# Side-chain swaps in a nanobody designed against a DUF1934 protein

The target is a DUF1934 domain-containing protein from Cetobacterium.

Target sequence: MIKLKIDSIDKFGERTIEEVEAIKIEEHNSIIYRYSNEYGKTMMRISEKLIEIIRTGEIESSQIIIEGETTDFIYKTPYIHATFQLYTKKVEYKEKELTIYYSIYDNNVEINKLKIRVRELSNEIIN

Starting nanobody, numbered sequentially along the chain: EVQLVESGGGLVQAGGSLRLSCVASGITLGSNANAWYRQPPGNERDWVATILFSKTAYADSVKGRFTVSRDNAKNTLYLQMNSLEPEDTATYYCWDSRNGIWGQGTLVTVSS

Predicted complex (target, then binder):
């Protein structure tokens, strides 16, 4: 178990900071984080060219992140199953911190834009 | 502080209309799915409508009569209820999927 800090800000200026305990799995070409919160479970697979984020629970989602590409963002509620477009502007890896800049589109209209930073924390408790 | 506050409920005659509002504070609506649920007296909470960006879905019992919408500039979720029937009598709740939170509810009573 490791601690992850996930810091996101959207186009409306809303900032969310989460600190979660995650299972880290290292594979040949990827790192996988698995964690849970009160809303569900998340799997984040990070490869050299591809990041996949899958969330399960009452709300389910799937995000494929490839720098410079438009990919599917799948979003499921109990009553709506929708696919939006996700354009990834930039993916950065610096000093154990992953930063992702992407936009979400519905019918070619930008509905949100996010900057997400993910990093591992030391074993100190940060609340 | 994070809150959802419903308003616009009241007493209305069958065939009438009401518009419910749900104002969010401390969070931004519009980034995730938002929904309306209702709890008839003495019954469990039932789903009414969901909005996710341009996509909407409705329970069969309200299709064609109710419309969910969202005003991002006002951070407000709406439920327009037309052709109201006595079985629409319930406490109506706003729900936000991102934070998993509910409002306190607004009572709608439809008289015959």
């Amino acid at each position: 178990m490791i601690k992850l800090k996930i810091d996101s800000i959207d186009k409306f200026g809303e900032r969310t900071i989460e600190e979660v305990e995650a299972i880290k799995i290292e594979e040949h070409n990827s790192i996988i984080y698995r964690y849970s919160n009160e809303y569900g479970k998340t799997m984040m697979r990070i490869s050299e060219k591809l990041i996949e984020i899958i969330r399960t629970g009452e709300i389910e989602s799937s995000q494929i992140i490839i720098e410079g590409e438009t990919t599917d963002f799948i979003y499921k509620t109990p009553y709506i199953h929708a696919t939006f477009q996700l354009y990834t502007k930039k993916v950065e890896y610096k000093e154990k911190e992953l930063t992702i800049y992407y936009s979400i589109y519905d019918n070619n209209v930008e509905i949100n834009k996010l900057k997400i930073r993910v990093r591992e924390l030391s074993n100190e408790i940060i609340n | 502080e994070v809150q959802l506050v419903e308003s616009g409920g009241g007493l209305v005659q069958a065939g009438g209309s009401l518009r419910l509002s749900c104002v969010a504070s401390g969070i931004t609506l519009g980034s995730n799915a938002n929904a309306w649920y209702r709890q008839p007296p003495g019954n469990e909470r039932d789903w009414v409508a969901t909005i996710l960006f341009s996509k909407t879905a409705y329970a069969d019992s309200v299709k064609g009569r109710f419309t969910v919408s969202r005003d991002n500039a006002k951070n407000t979720l709406y439920l327009q209820m037309n052709s109201l029937e006595p079985e629409d009598t319930a406490t109506y709740y706003c729900w936000d999927s991102r934070n998993g939170i509910w409002g306190q509810g607004t009572l709608v009573t439809v008289s015959s």

All structures and binding effects here are computed, so experiments might show something different.

## 1. S54H and K55V

The CDR2 swaps S54H and K55V score far below the parent, the best design so far and here the starting nanobody. In the parent, S54 hydrogen-bonds to target D106, while K55 forms a salt bridge with it and lies against target I80 and A82. The variant cannot be placed reliably, possibly because this acidic residue loses its polar partners.

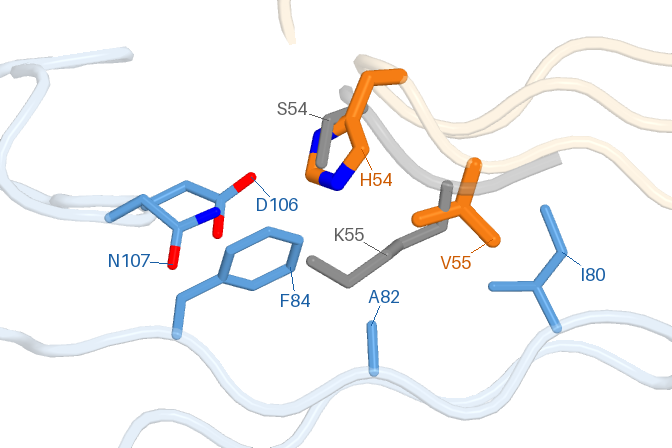
K55V and S54H near target I80, A82, F84 and D106, with old side chains gray, new ones orange and target residues blue. Only one of the repeated predictions is pictured each time, with dashes for its possible hydrogen bonds; the text goes by what most predictions agree on, which may be fewer bonds.

## 2. A57L

A57L, in CDR2, is predicted to be strongly deleterious. The parent's alanine fits against target Y79 and I80, whereas leucine leaves the binding mode uncertain. The space may be too tight for a large, branched side chain.

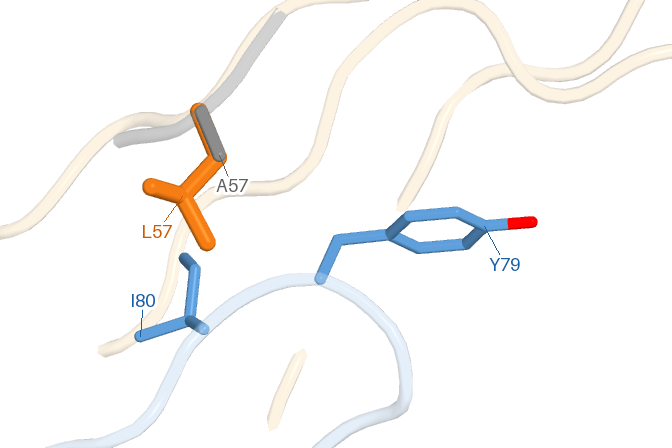
A57L, overlaid on the parent's pose, beside target Y79 and I80.

## 3. F53I and W95F

Combining F53I in CDR2 with W95F in CDR3 ranks much lower. In the parent, F53 contacts target F84 and I111, and W95 covers target I59. The variant has no dependable pose. Both swaps shrink hydrophobic side chains, and their effects cannot be separated.

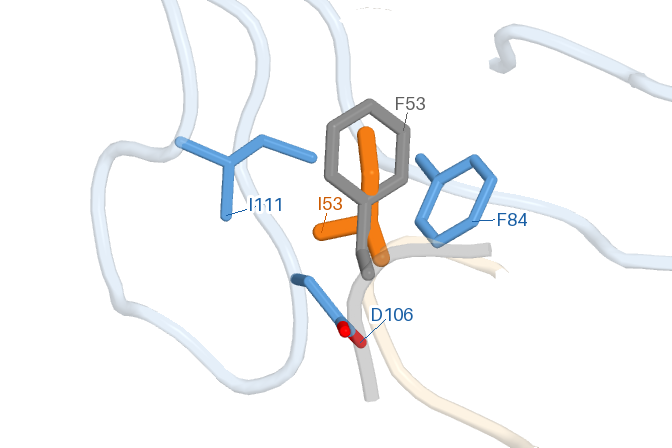
F53I, overlaid on the parent's pose, near target F84, D106 and I111.

## 4. F53G

F53G alone is inferior by the score. Glycine removes the ring that meets target F84 and I111, and the complex becomes uncertain. This patch probably needs a substantial nonpolar partner.

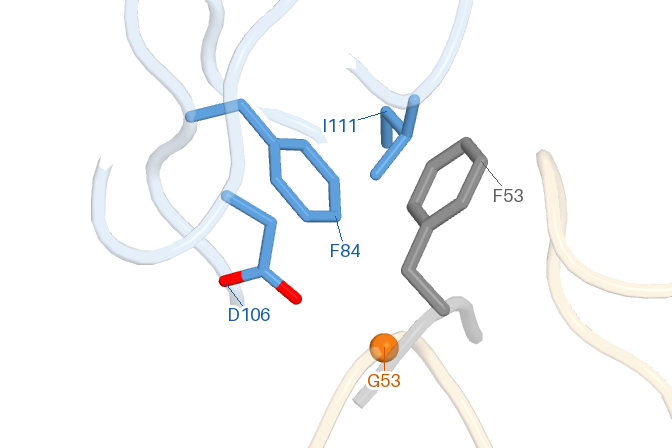
F53G near target F84, D106 and I111.

## 5. G26V

G26V, in CDR1, is predicted to be neutral and is not kept. Glycine only grazes target E14, and valine makes no lasting contact, consistent with a peripheral position. Binder S97 loses its packing on target I59 at no evident cost.

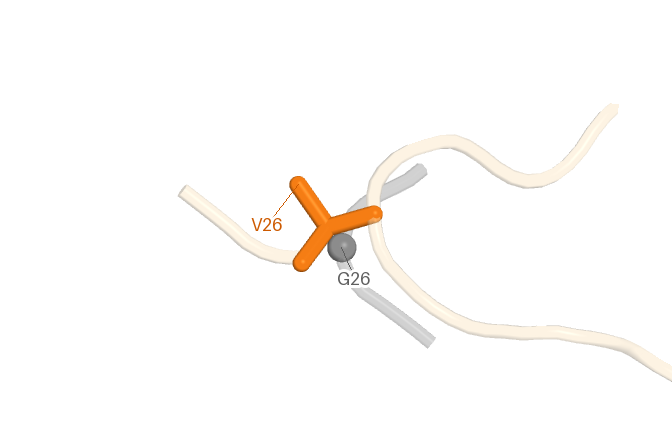
G26V, with no target residue close enough to be drawn.

## 6. T56P

The CDR2 swap T56P is expected to reduce affinity sharply. Threonine hardly reaches target I80, so lost contact does little to explain why the variant has no trustworthy pose. Proline restricts the backbone and removes an amide hydrogen, which may distort the loop.

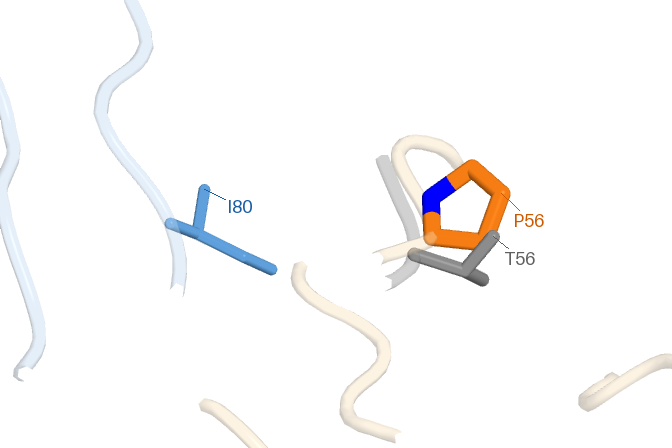
T56P beside target I80.

## 7. N99H and G100L

Together, N99H and G100L in CDR3 score far above the parent and are carried forward. N99 made a backbone hydrogen bond to target Y39, which G100 only brushed. H99 instead lies against target E14 and hydrogen-bonds to it, while L100 supplies nonpolar surface against target E38 and Y39.

Binder R98 now makes a backbone hydrogen bond to target Y39, and binder F53 gains contact with target D106. The broader CDR3 contact plausibly explains the gain, although neither swap can take the credit alone.

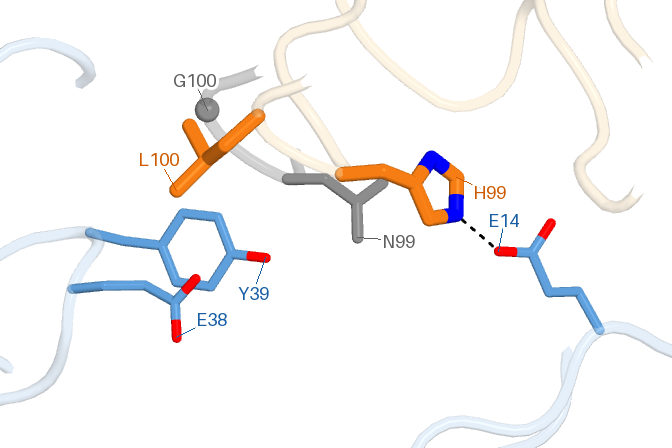
N99H and G100L with target E14, E38 and Y39.

## 8. N32P and R98V

N32P in CDR1 with R98V in CDR3 is markedly inferior by the score. P32 still touches target Y75 but lacks asparagine's hydrogen bond. R98 formed salt bridges with target D10 and E14, whereas the short, uncharged V98 only skims target Y39. CDR2 also gives up some contacts, and new ones, including binder N72 against target F12, evidently do not compensate.

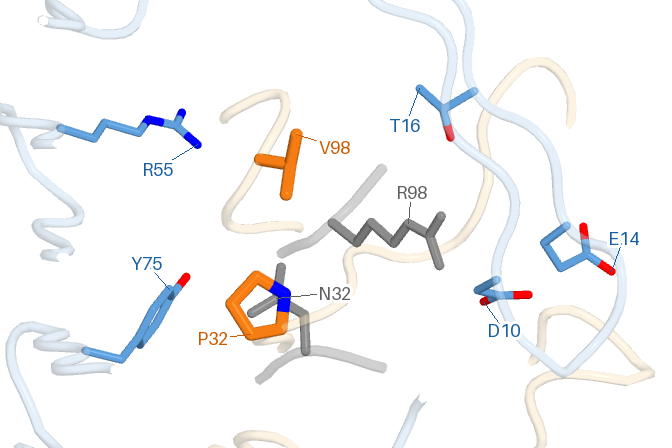
R98V and N32P near target D10, E14, T16, R55 and Y75.

## 9. K55R and A57S

K55R with A57S ranks level with the parent, which stays. Like lysine, arginine pairs with target D106 and lies along I80 and A82, though it misses target F84. The small S57 preserves contact with target Y79 and I80 and adds a hydrogen bond to the Y79 backbone. Binder F53 and S54 lose interactions with target D106, so gains and losses may cancel.

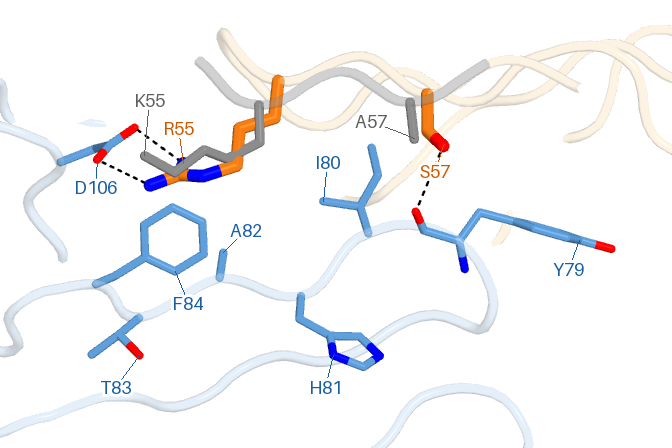
K55R and A57S near target Y79, I80, A82, F84 and D106.

## 10. N32E and F53L

The pair N32E and F53L is predicted to be highly deleterious. E32 keeps the hydrogen bond to target Y75 and adds a salt bridge with target R55. L53 still meets target F84 and I111, but not D106. Binder R98 loses its salt bridge with target D10, and binder S54 its backbone bond to target D106. The new charge pair may not repay these losses.

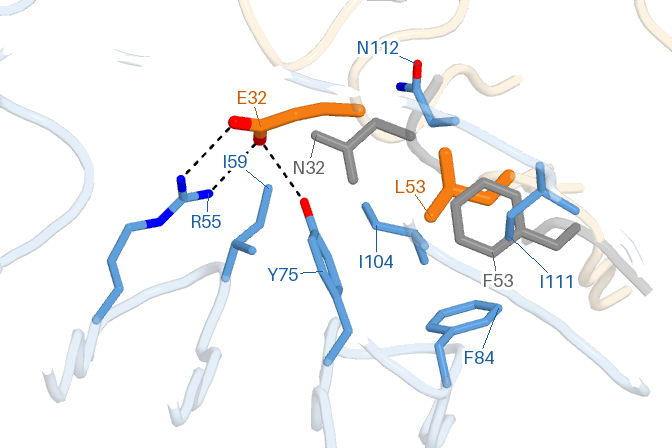
F53L and N32E near target R55, Y75, F84 and I111.

## 11. A57S and R98M

A57S combined with R98M scores well below the parent. S57 again hydrogen-bonds to the backbone of target Y79. Methionine is long but uncharged, so it forfeits the salt bridges with target D10 and E14, and binder H99 stops packing against E14. Since A57S appeared in the neutral design 9, losing arginine is the likelier cause.

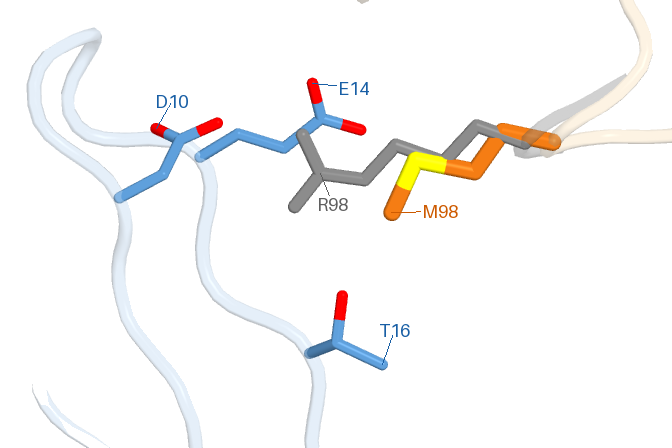
R98M near target D10, E14 and T16.

## 12. L52M and A57T

With L52M and A57T, both in CDR2, the design ranks far lower. The parent's L52 nestles among target Y75, I80 and F84, and A57 meets target Y79 and I80. No reliable complex emerges. Flexible methionine may fit less well, or branched threonine may crowd its site.

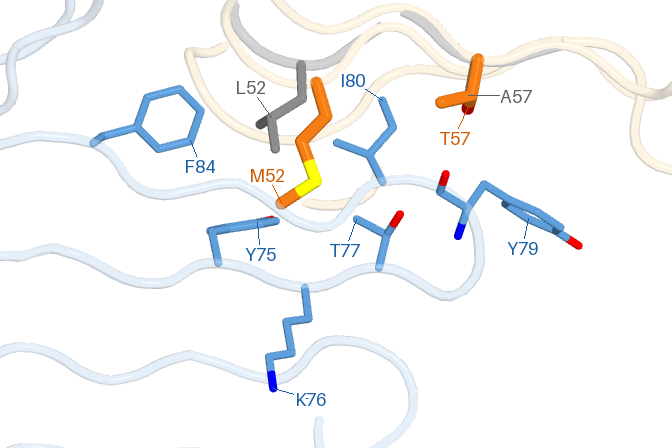
L52M and A57T, overlaid on the parent's pose, near target Y75, Y79, I80 and F84.

## 13. T50F

T50F, in CDR2, is expected to reduce affinity. Threonine contacts target I80, and the ring extends this to target T77 and Y79. Although new hydrogen bonds appear elsewhere, binder N32 loses its bond to target Y75, and binder L52 and H99 lose packing on target I80 and E14, respectively. The added bulk may shift the fit.

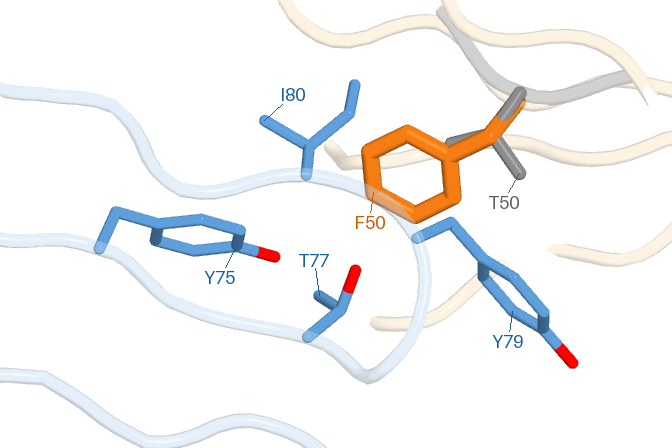
T50F among target Y75, T77, Y79 and I80.

## 14. T56W

T56W leaves the score essentially unchanged and is not adopted. Tryptophan, like threonine, makes only glancing contact with target I80. Alongside design 6, this suggests that backbone geometry matters more here than side-chain size.

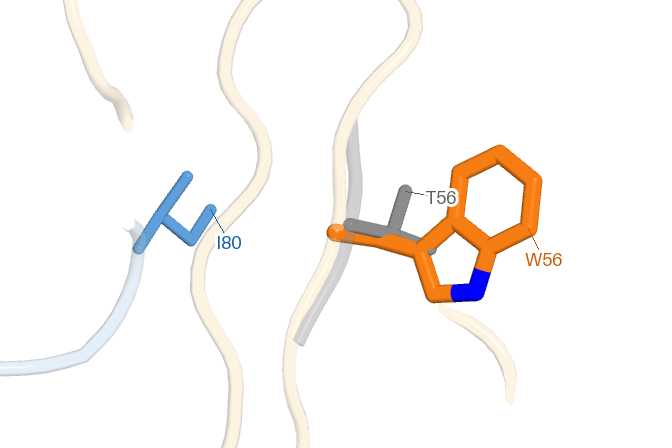
T56W beside target I80.

## 15. A33Y

A33Y, in CDR1, is predicted to be beneficial and joins the parent. Alanine scarcely reaches target Y75 and T77, whereas tyrosine rests against target I59, T77 and P78. The ring appears to fill unused space on a largely nonpolar surface, outweighing the lost contact between binder F53 and target D106.

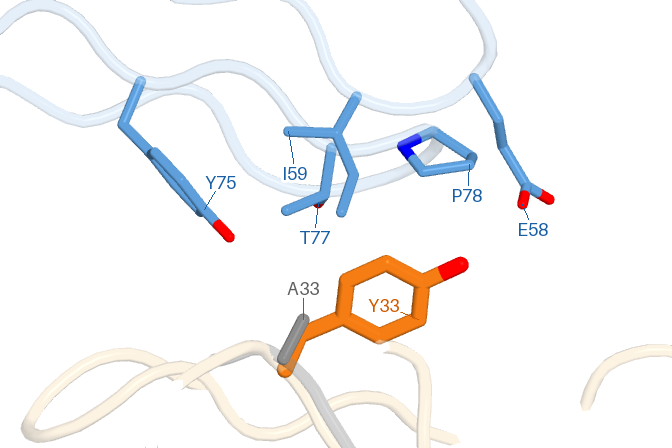
A33Y near target I59, Y75, T77 and P78.

## 16. F53M and K55R

F53M with K55R is superior by the score, and both swaps are kept. M53 maintains the hydrophobic contact with target F84 and I111. In this parent, K55 lies along target I80 and A82 but no longer pairs with D106. Arginine keeps that packing and restores the salt bridge, which may account for the gain even though binder S54 loses its hydrogen bonds to target D106.

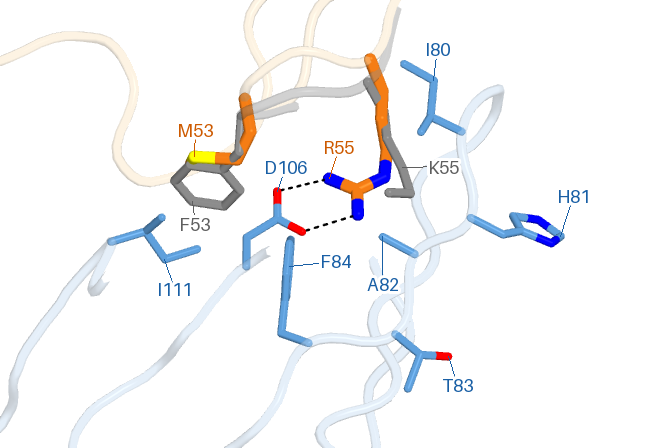
K55R and F53M near target I80, A82, F84, D106 and I111.

## 17. S97I

The CDR3 swap S97I ranks much lower than the parent. Serine sits at the fringe of target Y39 and I59, and isoleucine packs directly against I59. Despite other new contacts, binder Y33 loses target P78 and binder N32 loses its hydrogen bond to target Y75. The larger side chain may displace CDR1.

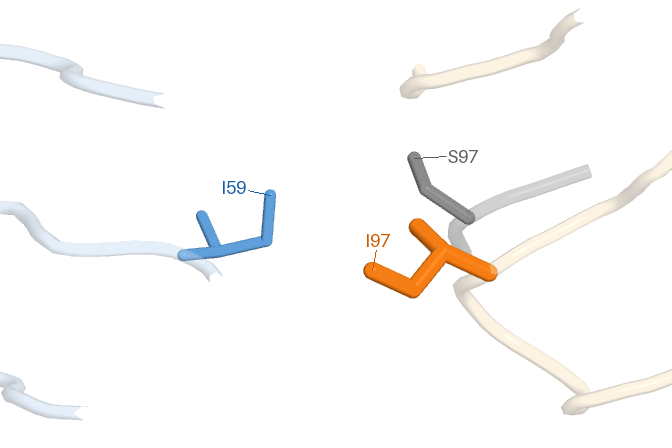
S97I beside target I59.

## 18. R55K

Reverting with R55K is expected to reduce affinity greatly. Lysine retains contact with target I80 and A82 but loses the salt bridge with D106. This isolates arginine's value in the current background, where its longer reach may matter because binder S54 no longer bonds to that aspartate. It does not establish any benefit from F53M.

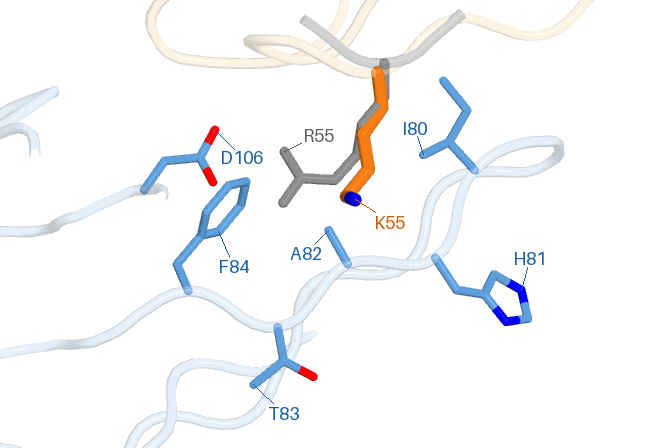
R55K near target I80, A82 and D106.

## 19. Y33W and S97A

Y33W together with S97A scores far below the parent. Tryptophan keeps tyrosine's contacts with target I59, T77 and P78 and adds Y79, while A97 only brushes target Y39. Binder N32 loses its hydrogen bond to target Y75, and binder L52 parts from target F84. The larger ring may shift the interface, but the serine swap could also contribute.

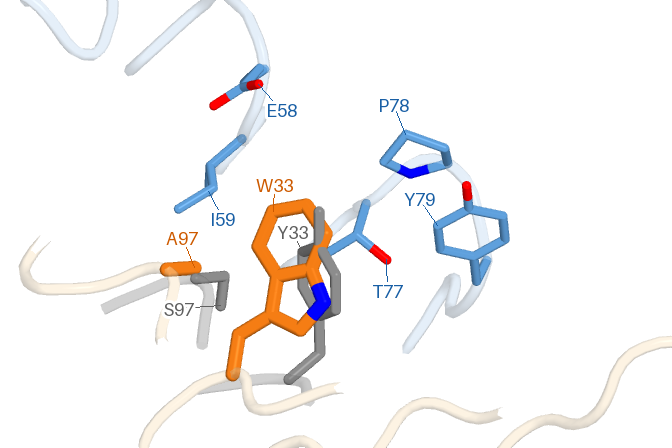
Y33W and S97A near target I59, T77, P78 and Y79.

## The best design and what the target favors

Design 16 is the best overall, carrying A33Y, F53M, K55R, N99H and G100L. It ranks far above the starting nanobody, and its interface is modelled with confidence.

Final sequence: EVQLVESGGGLVQAGGSLRLSCVASGITLGSNYNAWYRQPPGNERDWVATILMSRTAYADSVKGRFTVSRDNAKNTLYLQMNSLEPEDTATYYCWDSRHLIWGQGTLVTVSS

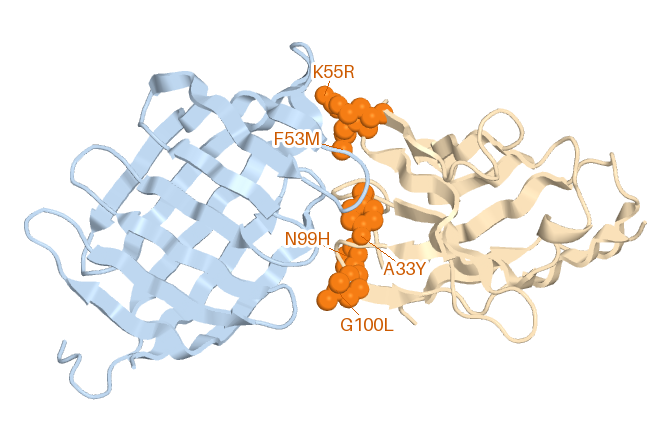
The final complex, with the target pale blue, the binder pale orange and side chains that differ from the start shown as orange spheres.

The predictions favor nonpolar coverage of the target surface from Y75 to F84, together with I59 and I111. Binder Y33 covers target I59, T77 and P78, and binder W47, T50, L52 and A57 gather around target Y75, Y79, I80 and F84. Binder position 53 suits a sizeable hydrophobic side chain, such as methionine or phenylalanine, against target F84 and I111.

They also favor positive charge opposite the acidic sites, with binder R98 facing target D10 and E14 and binder R55 facing target D106. The binder's H99 and L100, tested only as a pair, extend the interface over target E14, E38 and Y39. Binder N32 donates or accepts a hydrogen bond at target Y75, a contact missing from several lower-ranked designs.

The predictions argue against removing either arginine, placing glycine at binder position 53 or proline at 56, and adding hydrophobic bulk at 50, 57 or 97. Larger side chains bring no gain at the peripheral positions 26 and 56. Added contact appears most useful where it leaves the neighboring interactions largely intact.